The binder covers a patch of β-strands and adjoining loops on elongation factor Tu from Burkholderiales, where nonpolar side chains lie among charged ones. The target sequence, which may represent a single domain of the protein, is: MNRSADAEVLLHLVATEMGGKNRPVKSGYRPVYAIREDYWTSTNHDFLDVVEFAPGQIGRAHVWFLSPEVYPKSLWVGREMSVAEGNRVVGKAVVVKVLNPLLVAEKN

The starting design is an antibody Fv with these heavy and light chains: VH: QVQLVESGGGLVQPGRSLRLSCAASGFTEKVSLDHWVRQVPGKGLEWVSGIVSFIEFIVYADFVKGRFTIARDNAKNSLFLQMNSLRAEDTALYYCAKELFGQVEEGLGKDVWGQGTTVTVSS VL: AIQMTQSPSSLSASVGDRVTITCRTSQTFRRRLNWYQQKPGKAPKLLIYDSEELQSGVPSRFSGSGYGTDFTLTISSLQPEDFATYFCQQELGGLLAFGQGTKVEIK

Predicted structure:
């Protein structure tokens, strides 16, 4: 990545037997996140805990959002977002740190 | 300021049940991975189960085999372990531990442990 | 299941000695390995997290290193309060595993 990460999350991928992915992913994984209702944005991941992140696991990741300027002030610690590949929801992420000041939500 | 306090241990016969509790106080962190870890006196540490706050993610050690259930009460900031079909080999000191993510308020770093509660399974 | 093997299982050392404890894991290329100290009658105390990061309040004589499957805890100059049992611990996907422990005793 050419720029600093936007956030650190706890990522959970749904287990294969529960309808999740069939194979592990590596850093560079680019799912979409539900950054707003009815707005999904592409992301990129660097997995902090594992080389391969398997369906059913939970772990830390640094995340880059495609267009932070389009959805400023969207993140806060504890925020949950669905994670998808196309139309298939494959997981959920919880924000544990907001690293990009543009994305920091003000007191709501 | 932060504290974890386990309770609910005791002496029980094989095949019976116990419910362990862990009360958390002083925490401001919203996201944690909470664990039960046990230790036979003079032996090593053995992980039992974990649960994530606010995302429904639960894991168990293989030896549990459906006998134990971990749960949280987020309103009371409490962690539980329901232990059924207890066996002599479940005799141990049971700790709760809270793994913290993101910003840490107390400067204690990445985790906090309680002092443990003793479970003795004996005839 | 994660397998972790510590070496040695025990050692005797004198105050001022350099002590090295190793932990070998069954999985490769992991950063999330922690080291704990435990004294009799006390809960485990975190010393090192993420293989090499010093926990707040832990003396700088403690250090951790390693990557992949081989990890090391080093005490550069052993102090009287360092006689304890040390455990490595790994977290993978929300699962924890602990090494068998290394007891450090006074010579």
């Amino acid at each position: 990545m050419n720029r600093s990460a936007d956030a650190e999350v706890l990522l959970h991928l749904v287990a294969t037997e529960m309808g999740g992915k069939n194979r592990p992913v590596k850093s560079g994984y680019r799912p979409v996140y539900a950054i707003r209702e009815d707005y999904w944005t592409s992301t990129n991941h660097d997995f902090l805990d594992v080389v391969e992140f398997a369906p059913g696991q939970i772990g830390r990741a640094h995340v880059w959002f495609l267009s932070p300027e389009v959805y400023p002030k969207s993140l806060w610690v504890g925020r949950e977002m669905s994670v998808a590949e196309g139309n298939r929801v494959v997981g959920k992420a919880v924000v544990v740190k907001v690293l990009n000041p543009l994305l920091v939500a003000e007191k709501n | 300021q932060v504290q974890l306090v386990e309770s609910g241990g005791g002496l029980v016969q094989p095949g019976r049940s116990l419910r362990l509790s862990c009360a958390a106080s002083g925490f401001t962190e919203k996201v944690s991975l909470d664990h039960w870890v046990r230790q036979v006196p003079g032996k090593g540490l053995e992980w039992v189960s974990g649960i994530v706050s606010f995302i429904e993610f639960i894991v168990y050690a293989d030896f549990v085999k459906g006998r134990f259930t971990i749960a949280r009460d987020n309103a009371k900031n409490s962690l539980f372990l329901q232990m059924n079909s207890l066996r002599a080999e479940d005799t141990a000191l049971y700790y709760c531990a809270k793994e913290l993510f993101g910003q840490v308020e107390e400067g204690l770093g990445k985790d906090v442990w309680g002092q443990g509660t003793t479970v003795t399974v004996s005839s | 299941a994660i397998q972790m093997t510590q070496s040695p299982s025990s050692l005797s050392a004198s105050v001022g000695d350099r002590v090295t404890i190793t932990c070998r894991t069954s999985q490769t290329f992991r950063r999330r390995l922690n080291w704990y100290q435990q004294k009799p009658g006390k809960a485990p105390k975190l010393l090192i997290y993420d293989s090499e990061e010093l926990q707040s309040g832990v003396p700088s004589r403690f250090s951790g290193s390693g990557y992949g499957t081989d990890f090391t805890l080093t005490i550069s100059s052993l102090q009287p309060e360092d006689f304890a049992t040390y455990f490595c611990q790994q977290e993978l996907g929300g699962l924890l595993a602990f090494g068998q422990g290394t007891k450090v005793e006074i010579k």

Every structure and binding effect described here, however believable, is computed rather than measured. Binder residues carry the prefix H: for the heavy chain or L: for the light chain, and target residues carry none. Numbering runs sequentially along each chain, without an antibody numbering scheme. Each candidate is compared with the parent sequence, the best design up to that point.

At the outset, the heavy chain supplies mostly nonpolar contacts. H:Val31 in CDR-H1 rests against Val94 and Val96. In CDR-H2, H:Val52 meets Ile58, H:Ile55 meets Lys92, and H:Phe57 lies across His12, Gln57 and Ile58. H:Phe101 in CDR-H3 contacts Leu10, Arg60 and Val96. From the light chain, L:Leu92 touches Val50, L:Arg32 forms a salt bridge with Asp49, and L:Asp50 forms another with Arg60. Both L:Arg32 and H:Lys110 bring positive charge near the positive Arg60.

The first candidate carries H:p.Ile55Leu, and predicted binding is essentially unchanged. Isoleucine leans on Lys92, whereas leucine, which branches one carbon farther from the backbone, also reaches Leu10, His12, Ile58 and Val94. Touching more residues does not in itself improve a design, and the parent sequence stays.

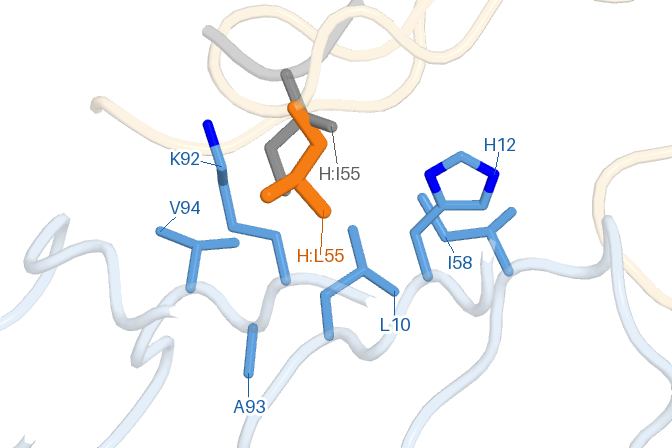
H:p.Ile55Leu is shown near Leu10, His12, Ile58, Lys92 and Val94, with the old side chain gray, the new one orange and target residues blue. These views use one predicted model apiece and draw its polar contacts as dashes; some don't hold up in repeat predictions, and the text doesn't count them.

In CDR-L1, L:p.Phe29Tyr is predicted to be harmless but offers no clear benefit. Phenylalanine has no consistent contact with the target, while tyrosine settles against Val50. This loop contact appears to be worth little, and the mutation is not retained.

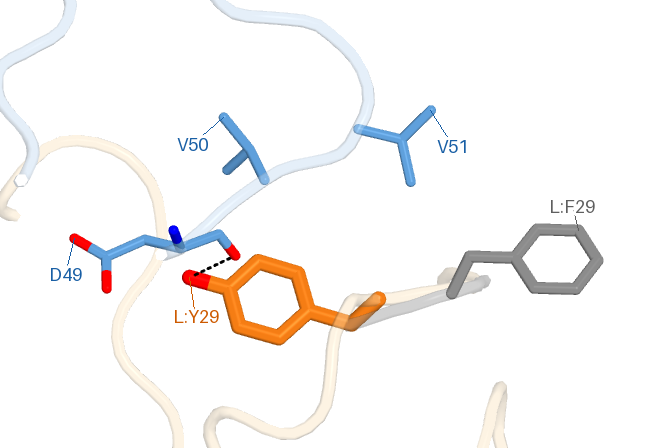
L:p.Phe29Tyr is shown beside Asp49, Val50 and Val51.

With H:p.Val52Leu, predicted binding is stronger. Both side chains contact Ile58, but leucine is longer by one carbon and may fill the space against this nonpolar strand residue more snugly. Nearby, H:Phe54 gains a contact with Gly78 and H:Ile55 gains one with Glu80, while L:Leu92 loses Val50. The benefit may therefore come partly from how the whole CDR-H2 loop sits. This candidate becomes the parent sequence.

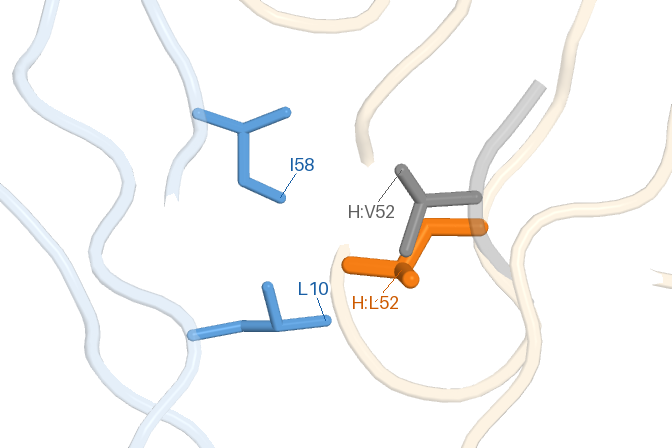
H:p.Val52Leu is shown with Leu10 and Ile58.

The CDR-L3 mutation L:p.Gly94Met makes the design far less likely to bind, by the model. Glycine only grazes Ile58; methionine presses against it, and the binder moves to a different position on the target. H:Leu52 loses Ile58, and H:Val31 leaves Val94 and Val96 for Gly78. New salt bridges from H:Glu99 and L:Glu91 to Arg60 do not make up the difference. The original arrangement may have no room for a side chain here, and the mutation is discarded.

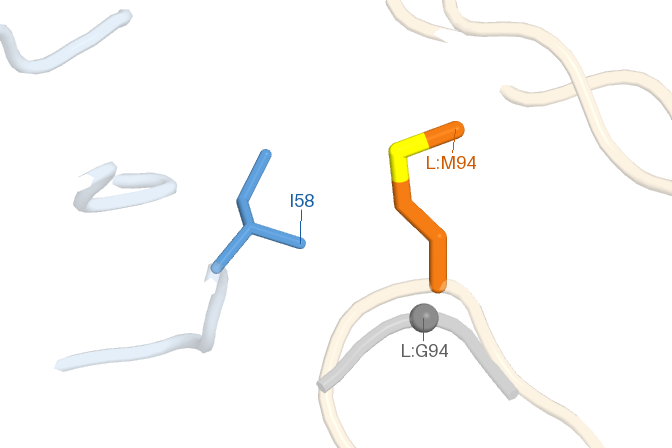
L:p.Gly94Met is shown against Ile58, with the old binder superimposed on the new pose.

At the same position, L:p.Gly94Asp brings a large predicted loss. Aspartate brushes Gln57 in place of Ile58, and H:Phe101 loses its contact with Arg60. Backbone hydrogen bonds do appear, from H:Gly102 to Val96 and from L:Gly93 to Ile58, yet the candidate is rejected. Since a nonpolar and an acidic replacement both fare badly, the likely issue is the removal of glycine itself.

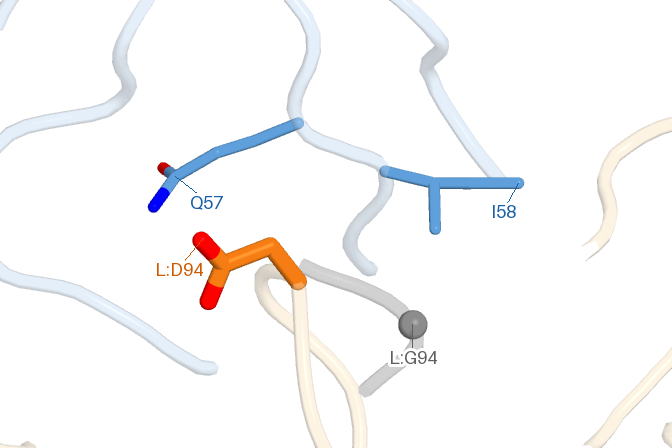
L:p.Gly94Asp is shown near Gln57 and Ile58.

One residue earlier, L:p.Gly93Leu is computed to be highly unfavorable. The glycine lightly touches Gln57 and Ile58. Leucine makes fuller contact with Gln57 and reaches Val50, which L:Phe29 now meets as well. These additions do not explain the loss, although glycine can adopt backbone angles that strain other residues, and CDR-L3 may rely on that freedom. The parent sequence keeps its glycine.

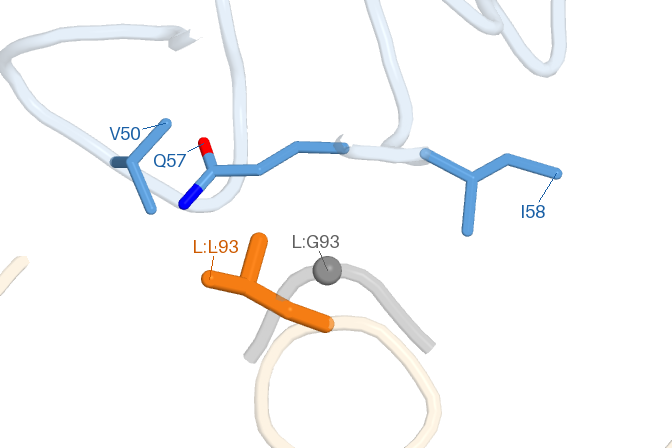
L:p.Gly93Leu is shown among Val50, Gln57 and Ile58.

Predicted binding is much weaker after H:p.Phe101Lys, which is also discarded. Lysine still reaches Leu10 and Val96 but gives up the contact that phenylalanine makes with Arg60. An aromatic ring offers a flat, uncharged face to an arginine and can cover nonpolar neighbors at the same time. A flexible, positively charged chain is probably a poor substitute in both roles.

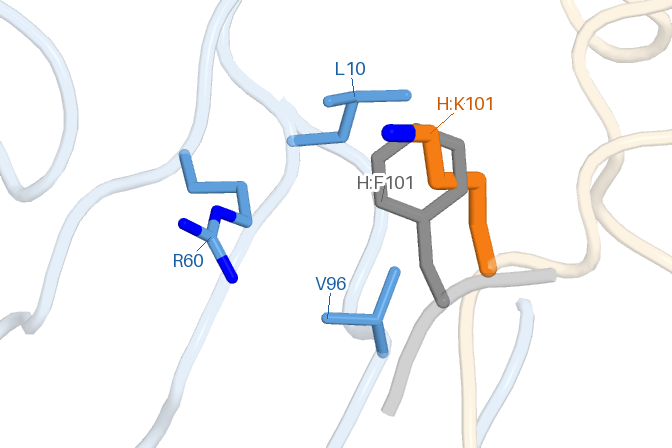
H:p.Phe101Lys is shown with Leu10, Arg60 and Val96.

H:p.Glu56Asp, in CDR-H2, produces neither a predicted gain nor a loss of any note. Glutamate just skims His12, and the shorter aspartate keeps the negative charge but has no lasting target contact. That touch seems dispensable, and the parent sequence is left as it is.

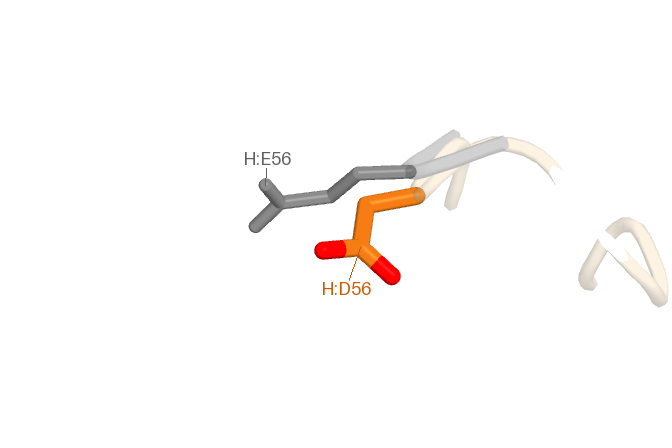
H:p.Glu56Asp is shown alone, with no target residue near enough to be drawn.

The next candidate revisits H:p.Ile55Leu, now alongside H:Leu52, and the mutation is computed to be neutral. Isoleucine in this background contacts Glu80 and Lys92. Leucine keeps both, adds Ala93 and Val94, and forms a hydrogen bond from its backbone to Glu80, while H:Leu52 picks up Leu10. In two backgrounds, then, the isomers appear interchangeable despite leucine's wider reach. Isoleucine remains.

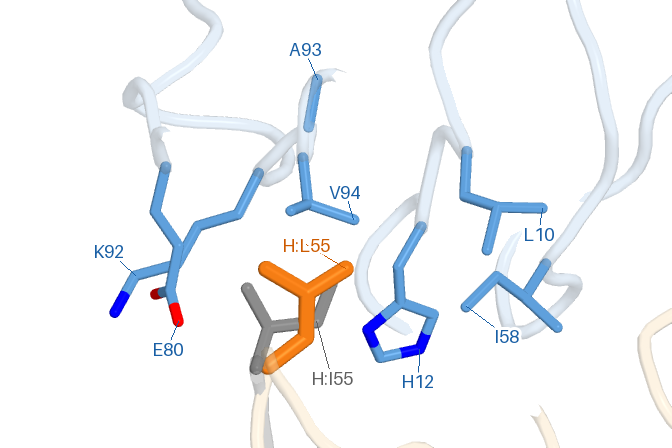
H:p.Ile55Leu is shown with Leu10, His12, Ile58, Glu80, Lys92, Ala93 and Val94.

L:p.Gly93Lys is predicted to be very harmful. Lysine lies against Gln57, where glycine makes only slight contact with Gln57 and Ile58, and over in the heavy chain H:Ile55 loses Glu80. Lysine and leucine differ greatly in polarity, so their shared result suggests that bulk or lost backbone freedom is the trouble. The mutation is dropped.

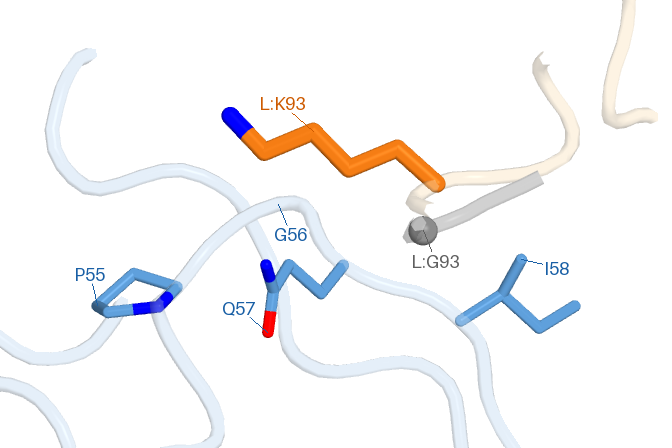
L:p.Gly93Lys is shown beside Pro55, Gly56, Gln57 and Ile58.

For L:p.Gly94Asn, the model gives a much lower likelihood of binding. A faint contact with Ile58 is exchanged for a faint one with Gln57, too small a change to account for the result. Asparagine resembles aspartate without its charge, so charge alone is unlikely to explain the earlier loss with aspartate. Glycine stays in place.

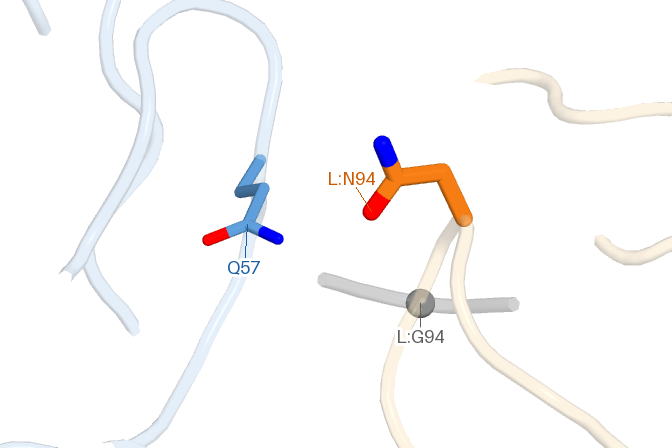
L:p.Gly94Asn is shown near Gln57, with the old binder overlaid on the new pose.

In CDR-H1, H:p.Val31Ile leaves predicted binding about where it was. Isoleucine preserves the contacts with Val94 and Val96, and its extra carbon extends the reach to Gly78. Either β-branched, nonpolar residue seems to suit this pair of strand valines, so the parent sequence retains valine.

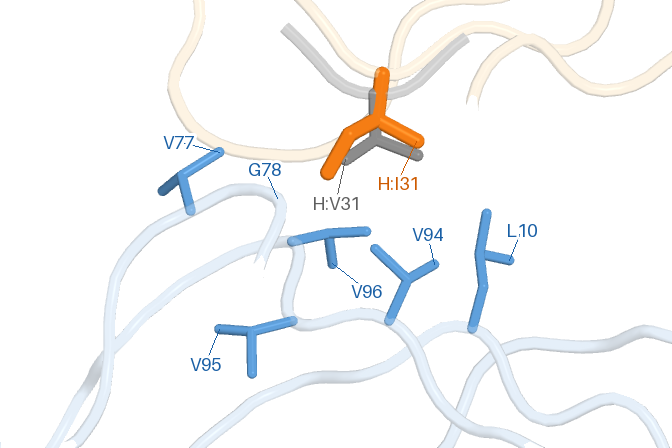
H:p.Val31Ile is shown with Leu10, Gly78, Val94, Val96 and their neighbors.

A large predicted loss follows H:p.Phe101Trp. Like lysine, tryptophan keeps Leu10 and Val96 but loses Arg60. In addition, H:Val31 parts from Val96, and H:Ile55 from both Glu80 and Lys92. Aromatic character is evidently not enough: the larger ring system may hold the other heavy-chain loops away from the target. Phenylalanine, the only one of the three to contact Arg60, is kept.

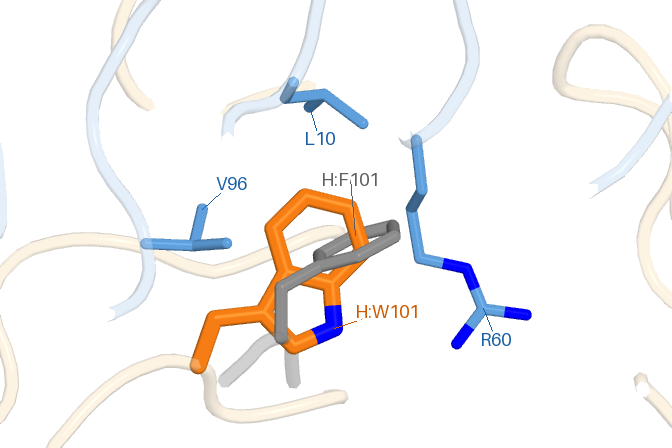
H:p.Phe101Trp is shown next to Leu10, Arg60 and Val96.

L:p.Arg32Ser, in CDR-L1, is predicted to be harmless, with no clear gain. Arginine contacts Asp49 and Arg60, forming a salt bridge with the first but sharing the charge of the second. Serine stays against Asp49 and hydrogen-bonds to its backbone. The new bond and the relief from repulsion may roughly offset the lost salt bridge. The parent sequence is unchanged.

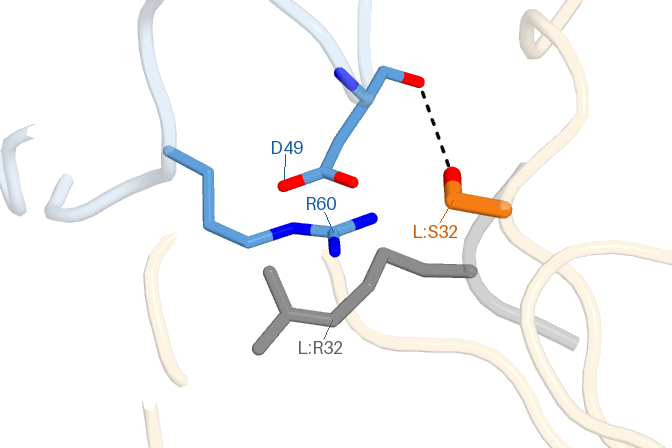
L:p.Arg32Ser is shown with Asp49 and Arg60.

The candidate with H:p.Phe57Met is computed to bind far more weakly and is set aside. Methionine contacts His12 and Ile58 just as phenylalanine does, and H:Ile55 loses Lys92. Those contacts explain little of so large an effect. Plausibly, a rigid ring covers the histidine and isoleucine, and braces CDR-H2, better than a flexible chain can.

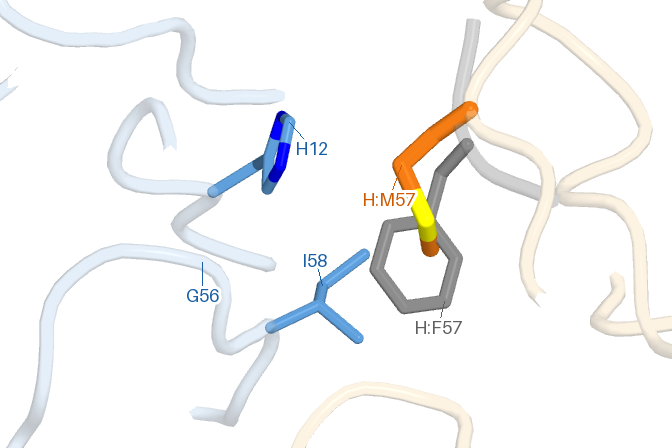
H:p.Phe57Met is shown with His12, Gly56 and Ile58.

Also in CDR-H2, H:p.Phe54Ser yields a predicted gain. Phenylalanine rests on Gly78 and Val94, whereas serine only just reaches Glu80 and Val94, so the improvement comes with less contact. A small polar residue may suit the neighborhood of the charged Glu80 better than a bulky ring, or it may relieve crowding in the loop; the contacts do not settle the matter. This candidate becomes the parent sequence.

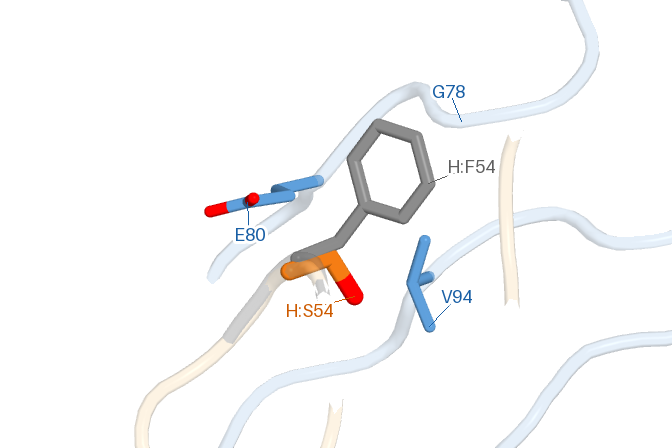
H:p.Phe54Ser is shown near Gly78, Glu80 and Val94.

On that background, L:p.Gly94Glu is computed to be strongly unfavorable and is not adopted. Glutamate skims Gly56 and Gln57 instead of Ile58, and L:Phe29 gains a contact with Val50. Methionine, aspartate, asparagine and glutamate span nonpolar, polar and charged chemistry, so their common outcome points to a need for glycine's small size or flexibility.

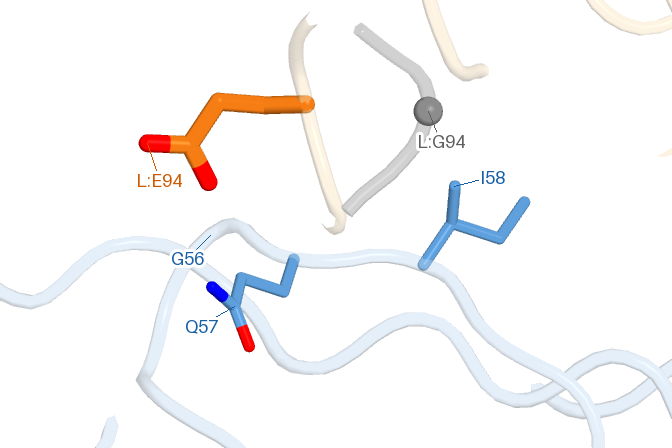
L:p.Gly94Glu is shown beside Gly56, Gln57 and Ile58.

The best design overall carries H:p.Val52Leu and H:p.Phe54Ser. Its predicted binding is much stronger than that of the starting design, and its interface is modelled with confidence. Its sequence is: VH: QVQLVESGGGLVQPGRSLRLSCAASGFTEKVSLDHWVRQVPGKGLEWVSGILSSIEFIVYADFVKGRFTIARDNAKNSLFLQMNSLRAEDTALYYCAKELFGQVEEGLGKDVWGQGTTVTVSS VL: AIQMTQSPSSLSASVGDRVTITCRTSQTFRRRLNWYQQKPGKAPKLLIYDSEELQSGVPSRFSGSGYGTDFTLTISSLQPEDFATYFCQQELGGLLAFGQGTKVEIK

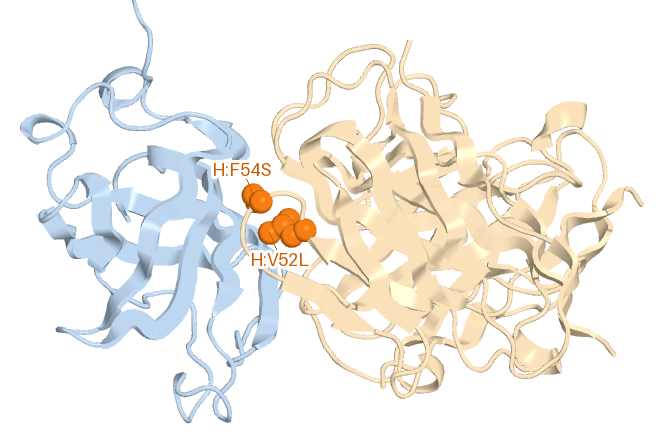
The final complex is shown with the target pale blue, the binder pale orange and the side chains that differ from the start as orange spheres.

On this target, the predictions favor closely fitted nonpolar side chains over the strands. The clearest preferences are for H:Phe101 against Leu10, Arg60 and Val96, and for H:Phe57 against His12 and Ile58. Leucine is favored over valine at H:52, beside Ile58. There is more latitude at H:31, where valine or isoleucine covers Val94 and Val96, and at H:55, where isoleucine or leucine meets Glu80 and Lys92. At H:54, the small, polar serine is preferred to phenylalanine.

The light chain provides the charged pairings in the final model. L:Asp50 pairs with Arg60, and L:Arg32 with Asp49, although serine does about as well at L:32. L:Arg30 forms a salt bridge with Asp46, hydrogen-bonds to the backbones of Phe47 and Asp49, and lies against Asp49 and Val50; neither it nor L:Asp50 is tested by mutation.

The predictions argue against replacing L:Gly93 or L:Gly94 beside Gln57 and Ile58, against lysine or tryptophan at H:101, and against methionine at H:57. They favor side chains of the appropriate size and shape, with both CDR-L3 glycines intact, over mutations that merely add contacts.